# An antibody Fv against a bacterial cupin domain

The binder covers a threonine-rich stretch of β-strands, and the loops beside them, on a bacterial cupin type-2 domain-containing protein. All structures and binding effects described here come from computation, not experiment.

Target: MEVIPRNPEAATEILPGVFKTPKVKTDALEVLELEIMPGAALDPHDMPCFVTFFAIEGTGTFTYGDRVVTVPAGDMVRANTGTERFWANRGTTKLRLLVVKSLGEK

Starting Fv: VH: EVQLVESGGGLVQPGGSLRLSCAASGFTLKYYSIHWVRQAPGKGLEWVASIRSNDDDISYADSVKGRFTISADTSKNTAYLQMNSLRAEDTAVYYCARDDLAYGDDKTPPDGLAYWGQGTLVTVSS VL: DIQMTQSPSSLSASVGDRVTITCRASQSVYPFLAWYQQKPGKAPKLLIYSAKKLQSGVPSRFSGSRSGTDFTLTISSLQPEDFATYYCQQGLGPYTFGQGTKVEIK

Structure prediction before any mutation:
């Protein structure tokens, strides 16, 4: 049994206004937090694995191929590999996401 | 049927105040954003303010910041624009519009204003 | 604020012509770009959202495209009812509109 603290001081800015905080990495999964400031967005990208996102705080906009949806705090998104995607924060407060990458499971 | 009806426009002297209402029907404000967009006579569209009622996310154009206040009363399904310290350049037709935001799915526009009211004219003149 | 520079300010065209209108954003806003049509005395009508998606009930002769920070509205074959002013709007930050393009029949 392991308790992993939030640890915001370990955050690194990976793009203007986008911060990543690692939490767990094993052969089967990687868990991290993304913090996205108002008006910030990730670059469009794909992932070689399934990714689950949980909106901890704020309301985000998720682009997945030609689909664009709004995701409020408390909601979850599951994204398959093979489709370009990214998050944006179009609100006035920060967006905080838990990100779970499913690395080894089929 | 989704409808938005603006009211409260009229003639007011510079420095005066006016409160616009946007009465919504056919939907519940809680899951949408309401925007105010104005258009001066013979001019283009200018975004004024928005409120996302779900989490009270509020934004203003620089031209109105500090003078205008947007609010919503979800029990009355109505949004408001309180306009203070009015100036001649605030003369415009004021529209309210619904931003669908596409909560949870992509069946509605997430970033466009699909529903508009008829507009209410505000004239600021001595 | 994110500025939208729309061109041309006006144009004249004949029924059947292909018409293009361009908006340039002062920074990346993709996909959050909408296009509107407005006729005198009426509220604007949404044509295109998320840069490329056609709003329900809008004729298929309207389309949107993007290259970097440049966005284009195309009317493939102008019809008499397409006389109007067209506006772009970015939706990443606080919404801003282009200054408009008036389309007139020759």
């Amino acid at each position: 049994m392991e308790v992993i603290p939030r640890n915001p001081e370990a955050a690194t800015e990976i793009l203007p206004g986008v911060f990543k905080t690692p939490k767990v990495k094993t052969d089967a999964l990687e868990v991290l937090e993304l913090e996205i400031m108002p008006g910030a967005a990730l670059d469009p990208h794909d992932m070689p694995c399934f990714v689950t996102f949980f909106a901890i705080e704020g309301t985000g906009t998720f682009t997945y191929g030609d689909r664009v949806v709004t995701v409020p705090a408390g909601d979850m998104v599951r994204a398959n590999t093979g489709t370009e995607r990214f998050w944006a924060n179009r609100g006035t407060t920060k967006l905080r996401l838990l990100v779970v990458k499913s690395l080894g499971e089929k | 049927e989704v409808q938005l009806v603006e009211s409260g426009g009229g003639l007011v002297q510079p420095g005066g105040s006016l409160r616009l209402s946007c009465a919504a029907s056919g939907f519940t404000l809680k899951y949408y954003s309401i925007h105010w967009v104005r258009q001066a006579p013979g001019k283009g569209l200018e975004w004024v303010a928005s409120i996302r009622s779900n989490d009270d996310d509020i934004s203003y154009a620089d031209s109105v910041k500090g003078r205008f206040t947007i609010s919503a009363d979800t029990s009355k399904n109505t949004a408001y624009l309180q306009m203070n310290s009015l100036r001649a350049e605030d003369t415009a037709v004021y529209y309210c519009a619904r931003d669908d935001l596409a909560y949870g799915d992509d069946k509605t526009p997430p970033d466009g204003l699909a529903y508009w009211g008829q507009g209410t004219l505000v004239t600021v003149s001595s | 604020d994110i500025q939208m520079t729309q061109s041309p300010s006006s144009l004249s065209a004949s029924v059947g012509d292909r018409v293009t209108i361009t908006c340039r954003a002062s920074q990346s806003v993709y996909p959050f770009l909408a296009w509107y049509q407005q006729k005198p005395g009426k509220a604007p009508k949404l044509l295109i959202y998320s840069a490329k998606k056609l709003q329900s009930g809008v004729p298929s002769r309207f389309s949107g495209s993007r290259s970097g920070t440049d966005f284009t509205l195309t009317i493939s074959s102008l019809q008499p009812e397409d006389f109007a002013t067209y506006y772009c709007q970015q939706g990443l930050g606080p919404y801003t509109f282009g200054q408009g393009t008036k389309v007139e029949i020759k």

Binder residues carry H: or L: for the heavy or light chain, and unprefixed residues belong to the target. Numbering runs sequentially along each chain. Each round mutates the reference, the best design so far.

## CDR-H3 along the strands

Round 1 makes H:L101H, replacing a leucine whose backbone hydrogen-bonds to T70. Set against the reference, the variant comes out behind in predicted affinity. The histidine only brushes T70. H:D100 gains a hydrogen bond to T70 and L:Y30 settles against F86, but H:A102 and H:G104 lose their backbone bonds to T70, and H:D106 stops packing against R67. The substitution probably disturbs the loop's fit along the strand.

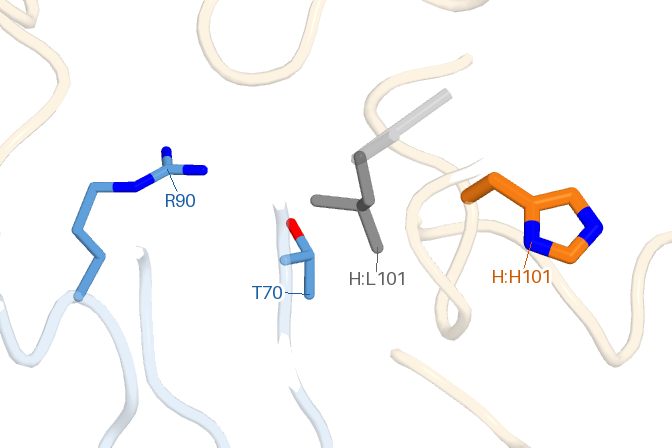
H:L101H near T70 and R90, with the old side chain gray, the new one orange and target residues blue. These views use one predicted model apiece and draw its polar contacts as dashes; the text goes by what most predictions agree on, which may be fewer bonds.

Round 2 tests H:P110D. The proline rests against V68, and its backbone hydrogen-bonds to R90. The change badly hurts predicted binding, and no reliable complex emerges. Proline restricts the backbone and offers a nonpolar ring, so aspartate may both loosen the loop and put a charge against valine.

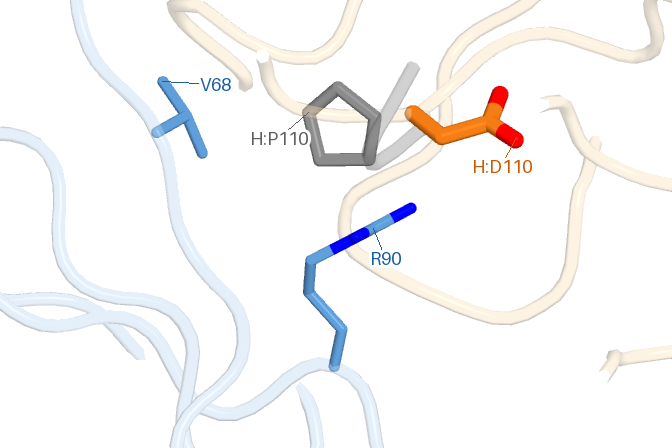
H:P110D with target residues V68 and R90.

## CDR-H2 and CDR-L2 at the flanks

Round 3 introduces H:D57Y. The aspartate lies against G91 and T92, hydrogen-bonding to both the backbone and side chain of T92. Predicted binding is much weaker, with no dependable placement of the Fv. A compact carboxylate is well suited to accepting bonds from this loop, and tyrosine is unlikely to reproduce that geometry.

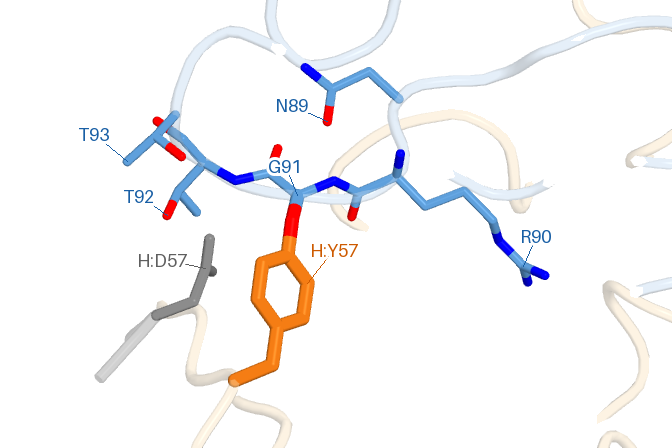
H:D57Y beside the target segment N89 to T93.

In round 4, L:S50A removes the hydroxyl from a serine that grazes V68. According to the prediction, this makes the binder far worse at holding the target. The alanine has no stable contact, and H:G104 loses its bond to T70. Meanwhile H:D99 forms a salt bridge with R90, H:L101 leans on T70 and L:K53 on D66. These shifts do not explain so large a penalty.

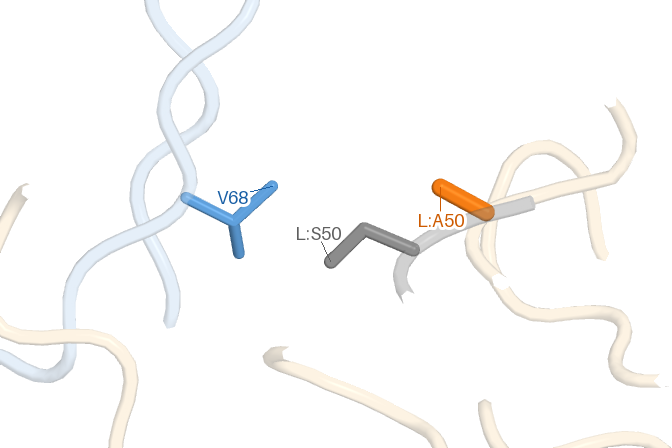
L:S50A with target residue V68.

Round 5 combines H:D57G, H:L101G and H:D105T. The original residues bond to T92, bond to T70 and lightly touch V68 and V69, respectively. The variant loses a great deal of predicted affinity, and its pose is uncertain. Losing the H:D57 carboxylate is a plausible cause, as is added flexibility from the glycines, but the effects cannot be separated.

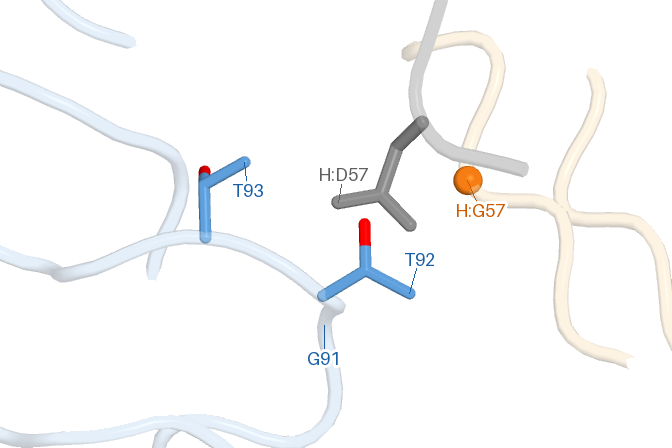
H:D57G beside G91, T92 and T93.

Round 6 makes H:R52A, shortening an arginine that lies against T59. Its computed affinity falls far behind the reference, and no trustworthy pose is found. The long side chain may supply needed surface against T59, and its charge may help organize the aspartates of CDR-H2.

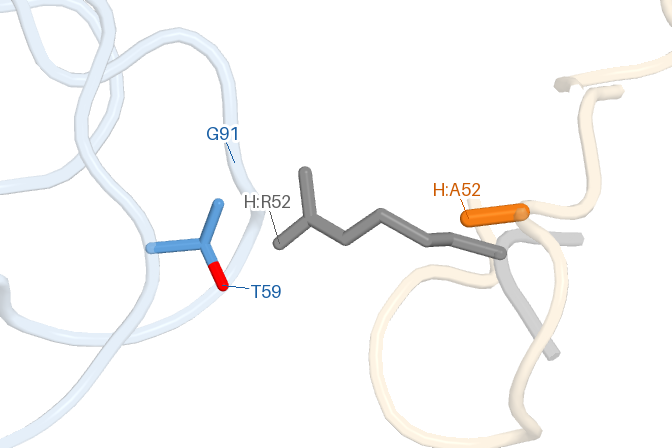
H:R52A with target residues T59 and G91.

Round 7 joins H:D57T, H:D106N and L:S50D. These replace the aspartate bonded to T92, the aspartate salt-bridged to R67 and the serine beside V68. Together they severely hurt predicted binding, leaving no credible arrangement of the complex. No single mutation can be blamed, although H:D57 and L:S50 have each already proved sensitive when changed alone.

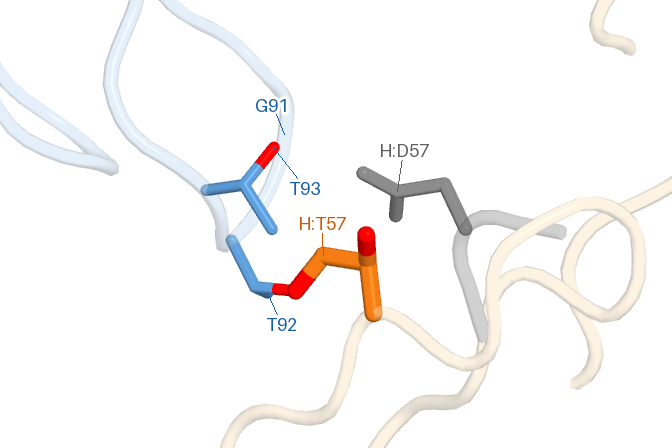
H:D57T beside G91, T92 and T93.

## CDR-L1 and CDR-H1

Round 8 tests L:P31N, at a proline that sits against F86. Binding is predicted to be weaker. The asparagine makes no lasting contact; L:Y30 now meets A41 and F86, and L:F32 also reaches F86, while H:A102 and H:G104 lose their backbone bonds to T70. A polar amide is probably a poor partner for this nonpolar patch.

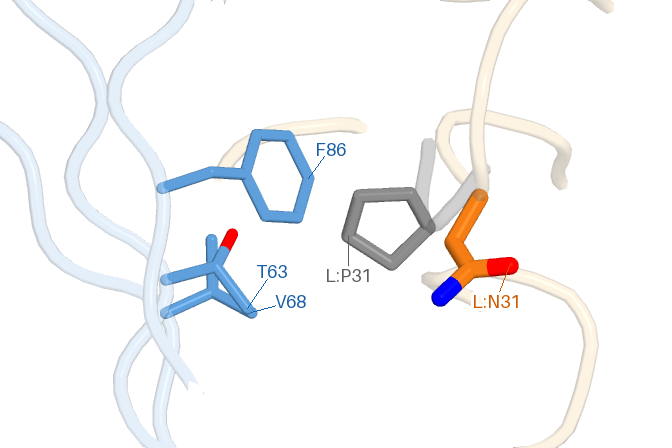
L:P31N among T63, V68 and F86.

Round 9 introduces H:Y31R, at a tyrosine with no stable target contact. According to the prediction, the binder becomes better at holding the target, and this variant is the new reference. The arginine makes no stable contact either, so the contacts leave the gain unexplained. A longer-range electrostatic effect or a change in loop conformation is possible.

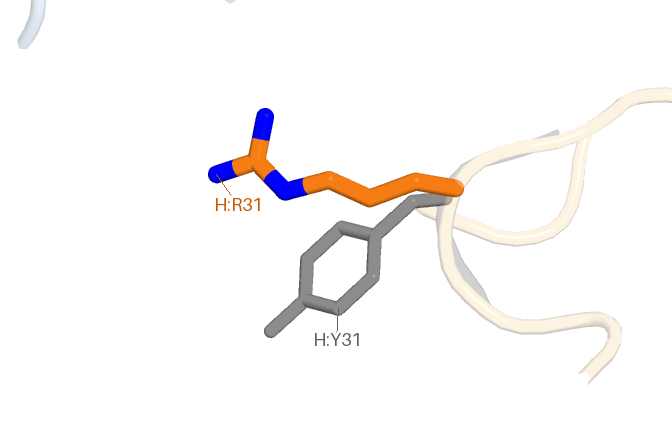
H:Y31R, with no target residue close enough to be drawn.

In round 10, L:Y30I replaces a tyrosine that skims F86. The variant roughly keeps its predicted affinity and is not adopted. Isoleucine touches F86 just as lightly, suggesting that this marginal contact needs neither an aromatic ring nor a hydroxyl.

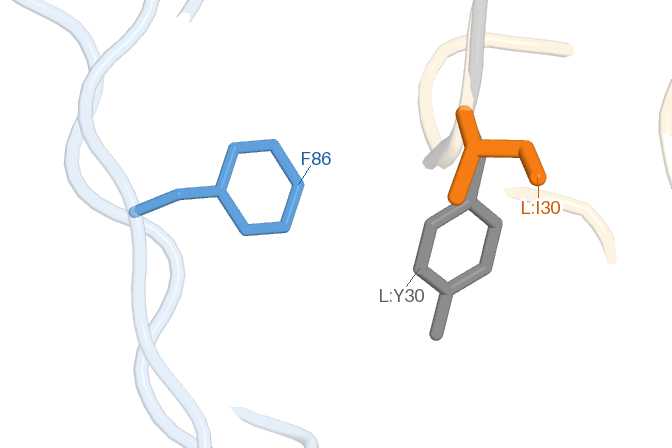
L:Y30I with target residue F86.

## The heavy chain at T70 and T92

Round 11 makes H:A102I, where the alanine pairs backbone to backbone with T70. In predicted affinity, the variant comes out behind the reference. The isoleucine merely grazes T70, the backbone bond is gone, and H:D106 no longer packs against R67. A bulky, β-branched side chain probably prevents the close approach that main-chain pairing requires.

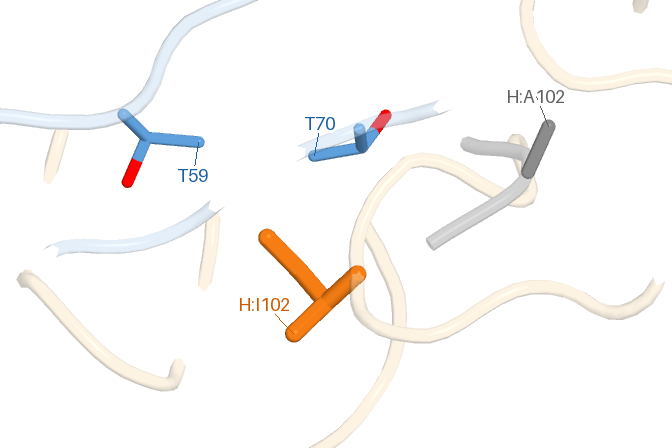
H:A102I near T59 and T70, with the old binder superimposed on the new pose.

Round 12 tests H:S59Y, at a serine in slight contact with T92. The change is about neutral for predicted binding, and the reference stands. Yet the tyrosine lies along R90, G91 and T92 and hydrogen-bonds to the backbones of R90 and G91. The cost of stripping water from these polar groups may cancel the benefit.

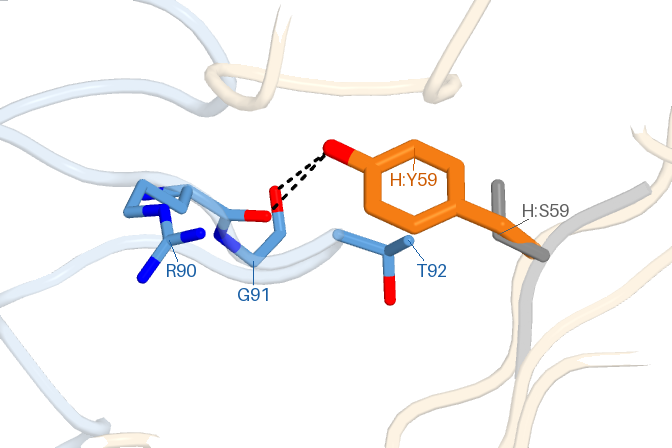
H:S59Y beside R90, G91 and T92.

Round 13 combines H:I58L, H:Y103S and H:G104L. The isoleucine brushes T92, the tyrosine covers T70 and P72, and the glycine backbone bonds to T70. Predicted binding is weaker. H:L58 still brushes T92, but H:S103 and H:L104 make no stable contact. H:D106 loses its packing against R67, while L:Y95 gains a hydrogen bond to R90. Removing the aromatic ring and crowding the glycine position are both plausible causes, and neither is isolated.

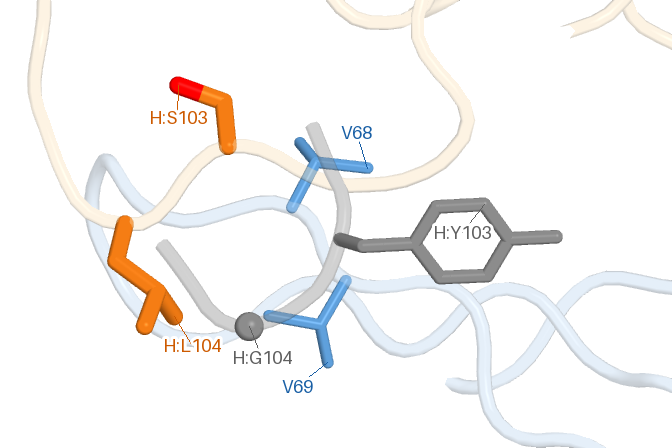
H:Y103S and H:G104L near V68 and V69, with the old binder superimposed on the new pose.

## CDR-L2, CDR-H3 and CDR-L1

Round 14 introduces L:Q55L, at a glutamine that does not steadily touch the target. According to the prediction, the binder holds the target better, so the mutation joins H:Y31R in the reference. The leucine has no stable contact either. It may improve packing within the Fv, but the interface offers no explanation.

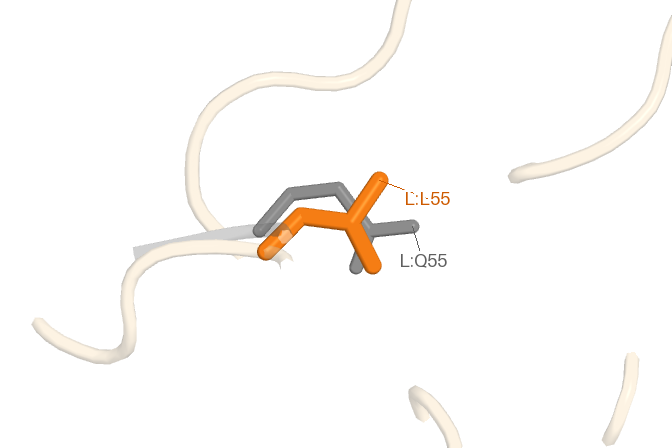
L:Q55L, with no target residue near enough to be shown.

Round 15 combines H:D99L, H:T108D and L:P31I. The heavy-chain residues have no stable target contact, and the proline rests against F86. The variant gains predicted affinity and becomes the reference. H:L99 remains without stable contact, H:D108 grazes R67, and L:I31 lightly touches T63, V68 and F86.

Elsewhere, H:N54 gains a hydrogen bond to T59, H:D111 forms a salt bridge with R90, and L:Y30 meets A41. H:L101 and H:G104 lose their bonds to T70, and H:D106 its packing against R67. Isoleucine may suit the nonpolar patch better than asparagine does, and H:D108 may complement R67, but the credit belongs to the combination.

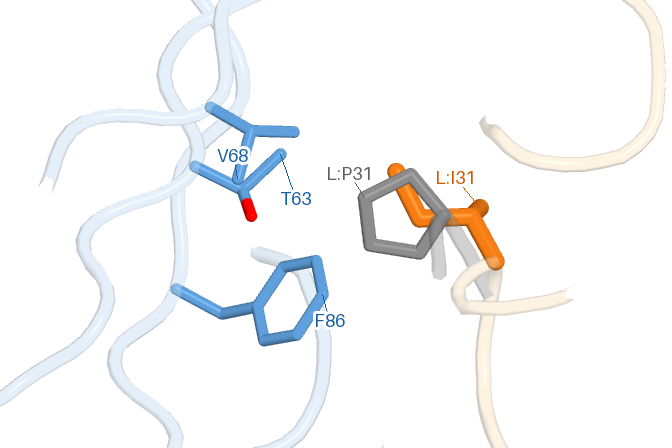
L:P31I among T63, V68 and F86.

## The assembled interface

The best design carries H:Y31R, H:D99L, H:T108D, L:P31I and L:Q55L. It is predicted to bind far better than the starting Fv, with a confidently modelled interface.

Final Fv: VH: EVQLVESGGGLVQPGGSLRLSCAASGFTLKRYSIHWVRQAPGKGLEWVASIRSNDDDISYADSVKGRFTISADTSKNTAYLQMNSLRAEDTAVYYCARLDLAYGDDKDPPDGLAYWGQGTLVTVSS VL: DIQMTQSPSSLSASVGDRVTITCRASQSVYIFLAWYQQKPGKAPKLLIYSAKKLLSGVPSRFSGSRSGTDFTLTISSLQPEDFATYYCQQGLGPYTFGQGTKVEIK

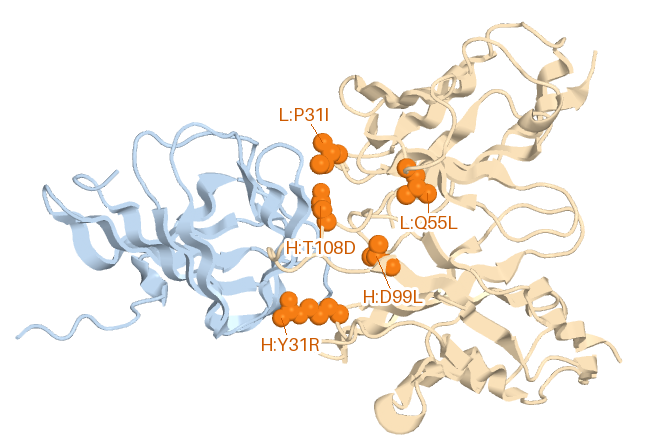
The final complex, with the target pale blue, the binder pale orange and side chains that differ from the start as orange spheres.

## What this target wants

At T59 and the G91–T92 loop, the predictions favor keeping the long arginine H:R52 and the compact acceptor H:D57, with the polar H:N54 and H:D55 bonding to T59. Along T70 and P72, they favor leucine at H:101, a small residue at H:102 for backbone pairing and, less certainly, an aromatic ring at H:103. The H:G104 bond to T70 appears dispensable, since the best design lacks it.

Around V68, F86 and A88, they favor nonpolar side chains: the ring of L:F32, proline at L:31 or isoleucine as part of the winning combination, and tyrosine or isoleucine at L:30. R90 is met by the H:D111 carboxylate and the L:G91 backbone.

The predictions argue against replacing H:R52, H:D57, H:P110 or L:S50, adding bulk at H:102, and putting asparagine at L:31. Extra contacts alone do not ensure a predicted gain, while positions without stable contact, such as H:31 and L:55, can provide one.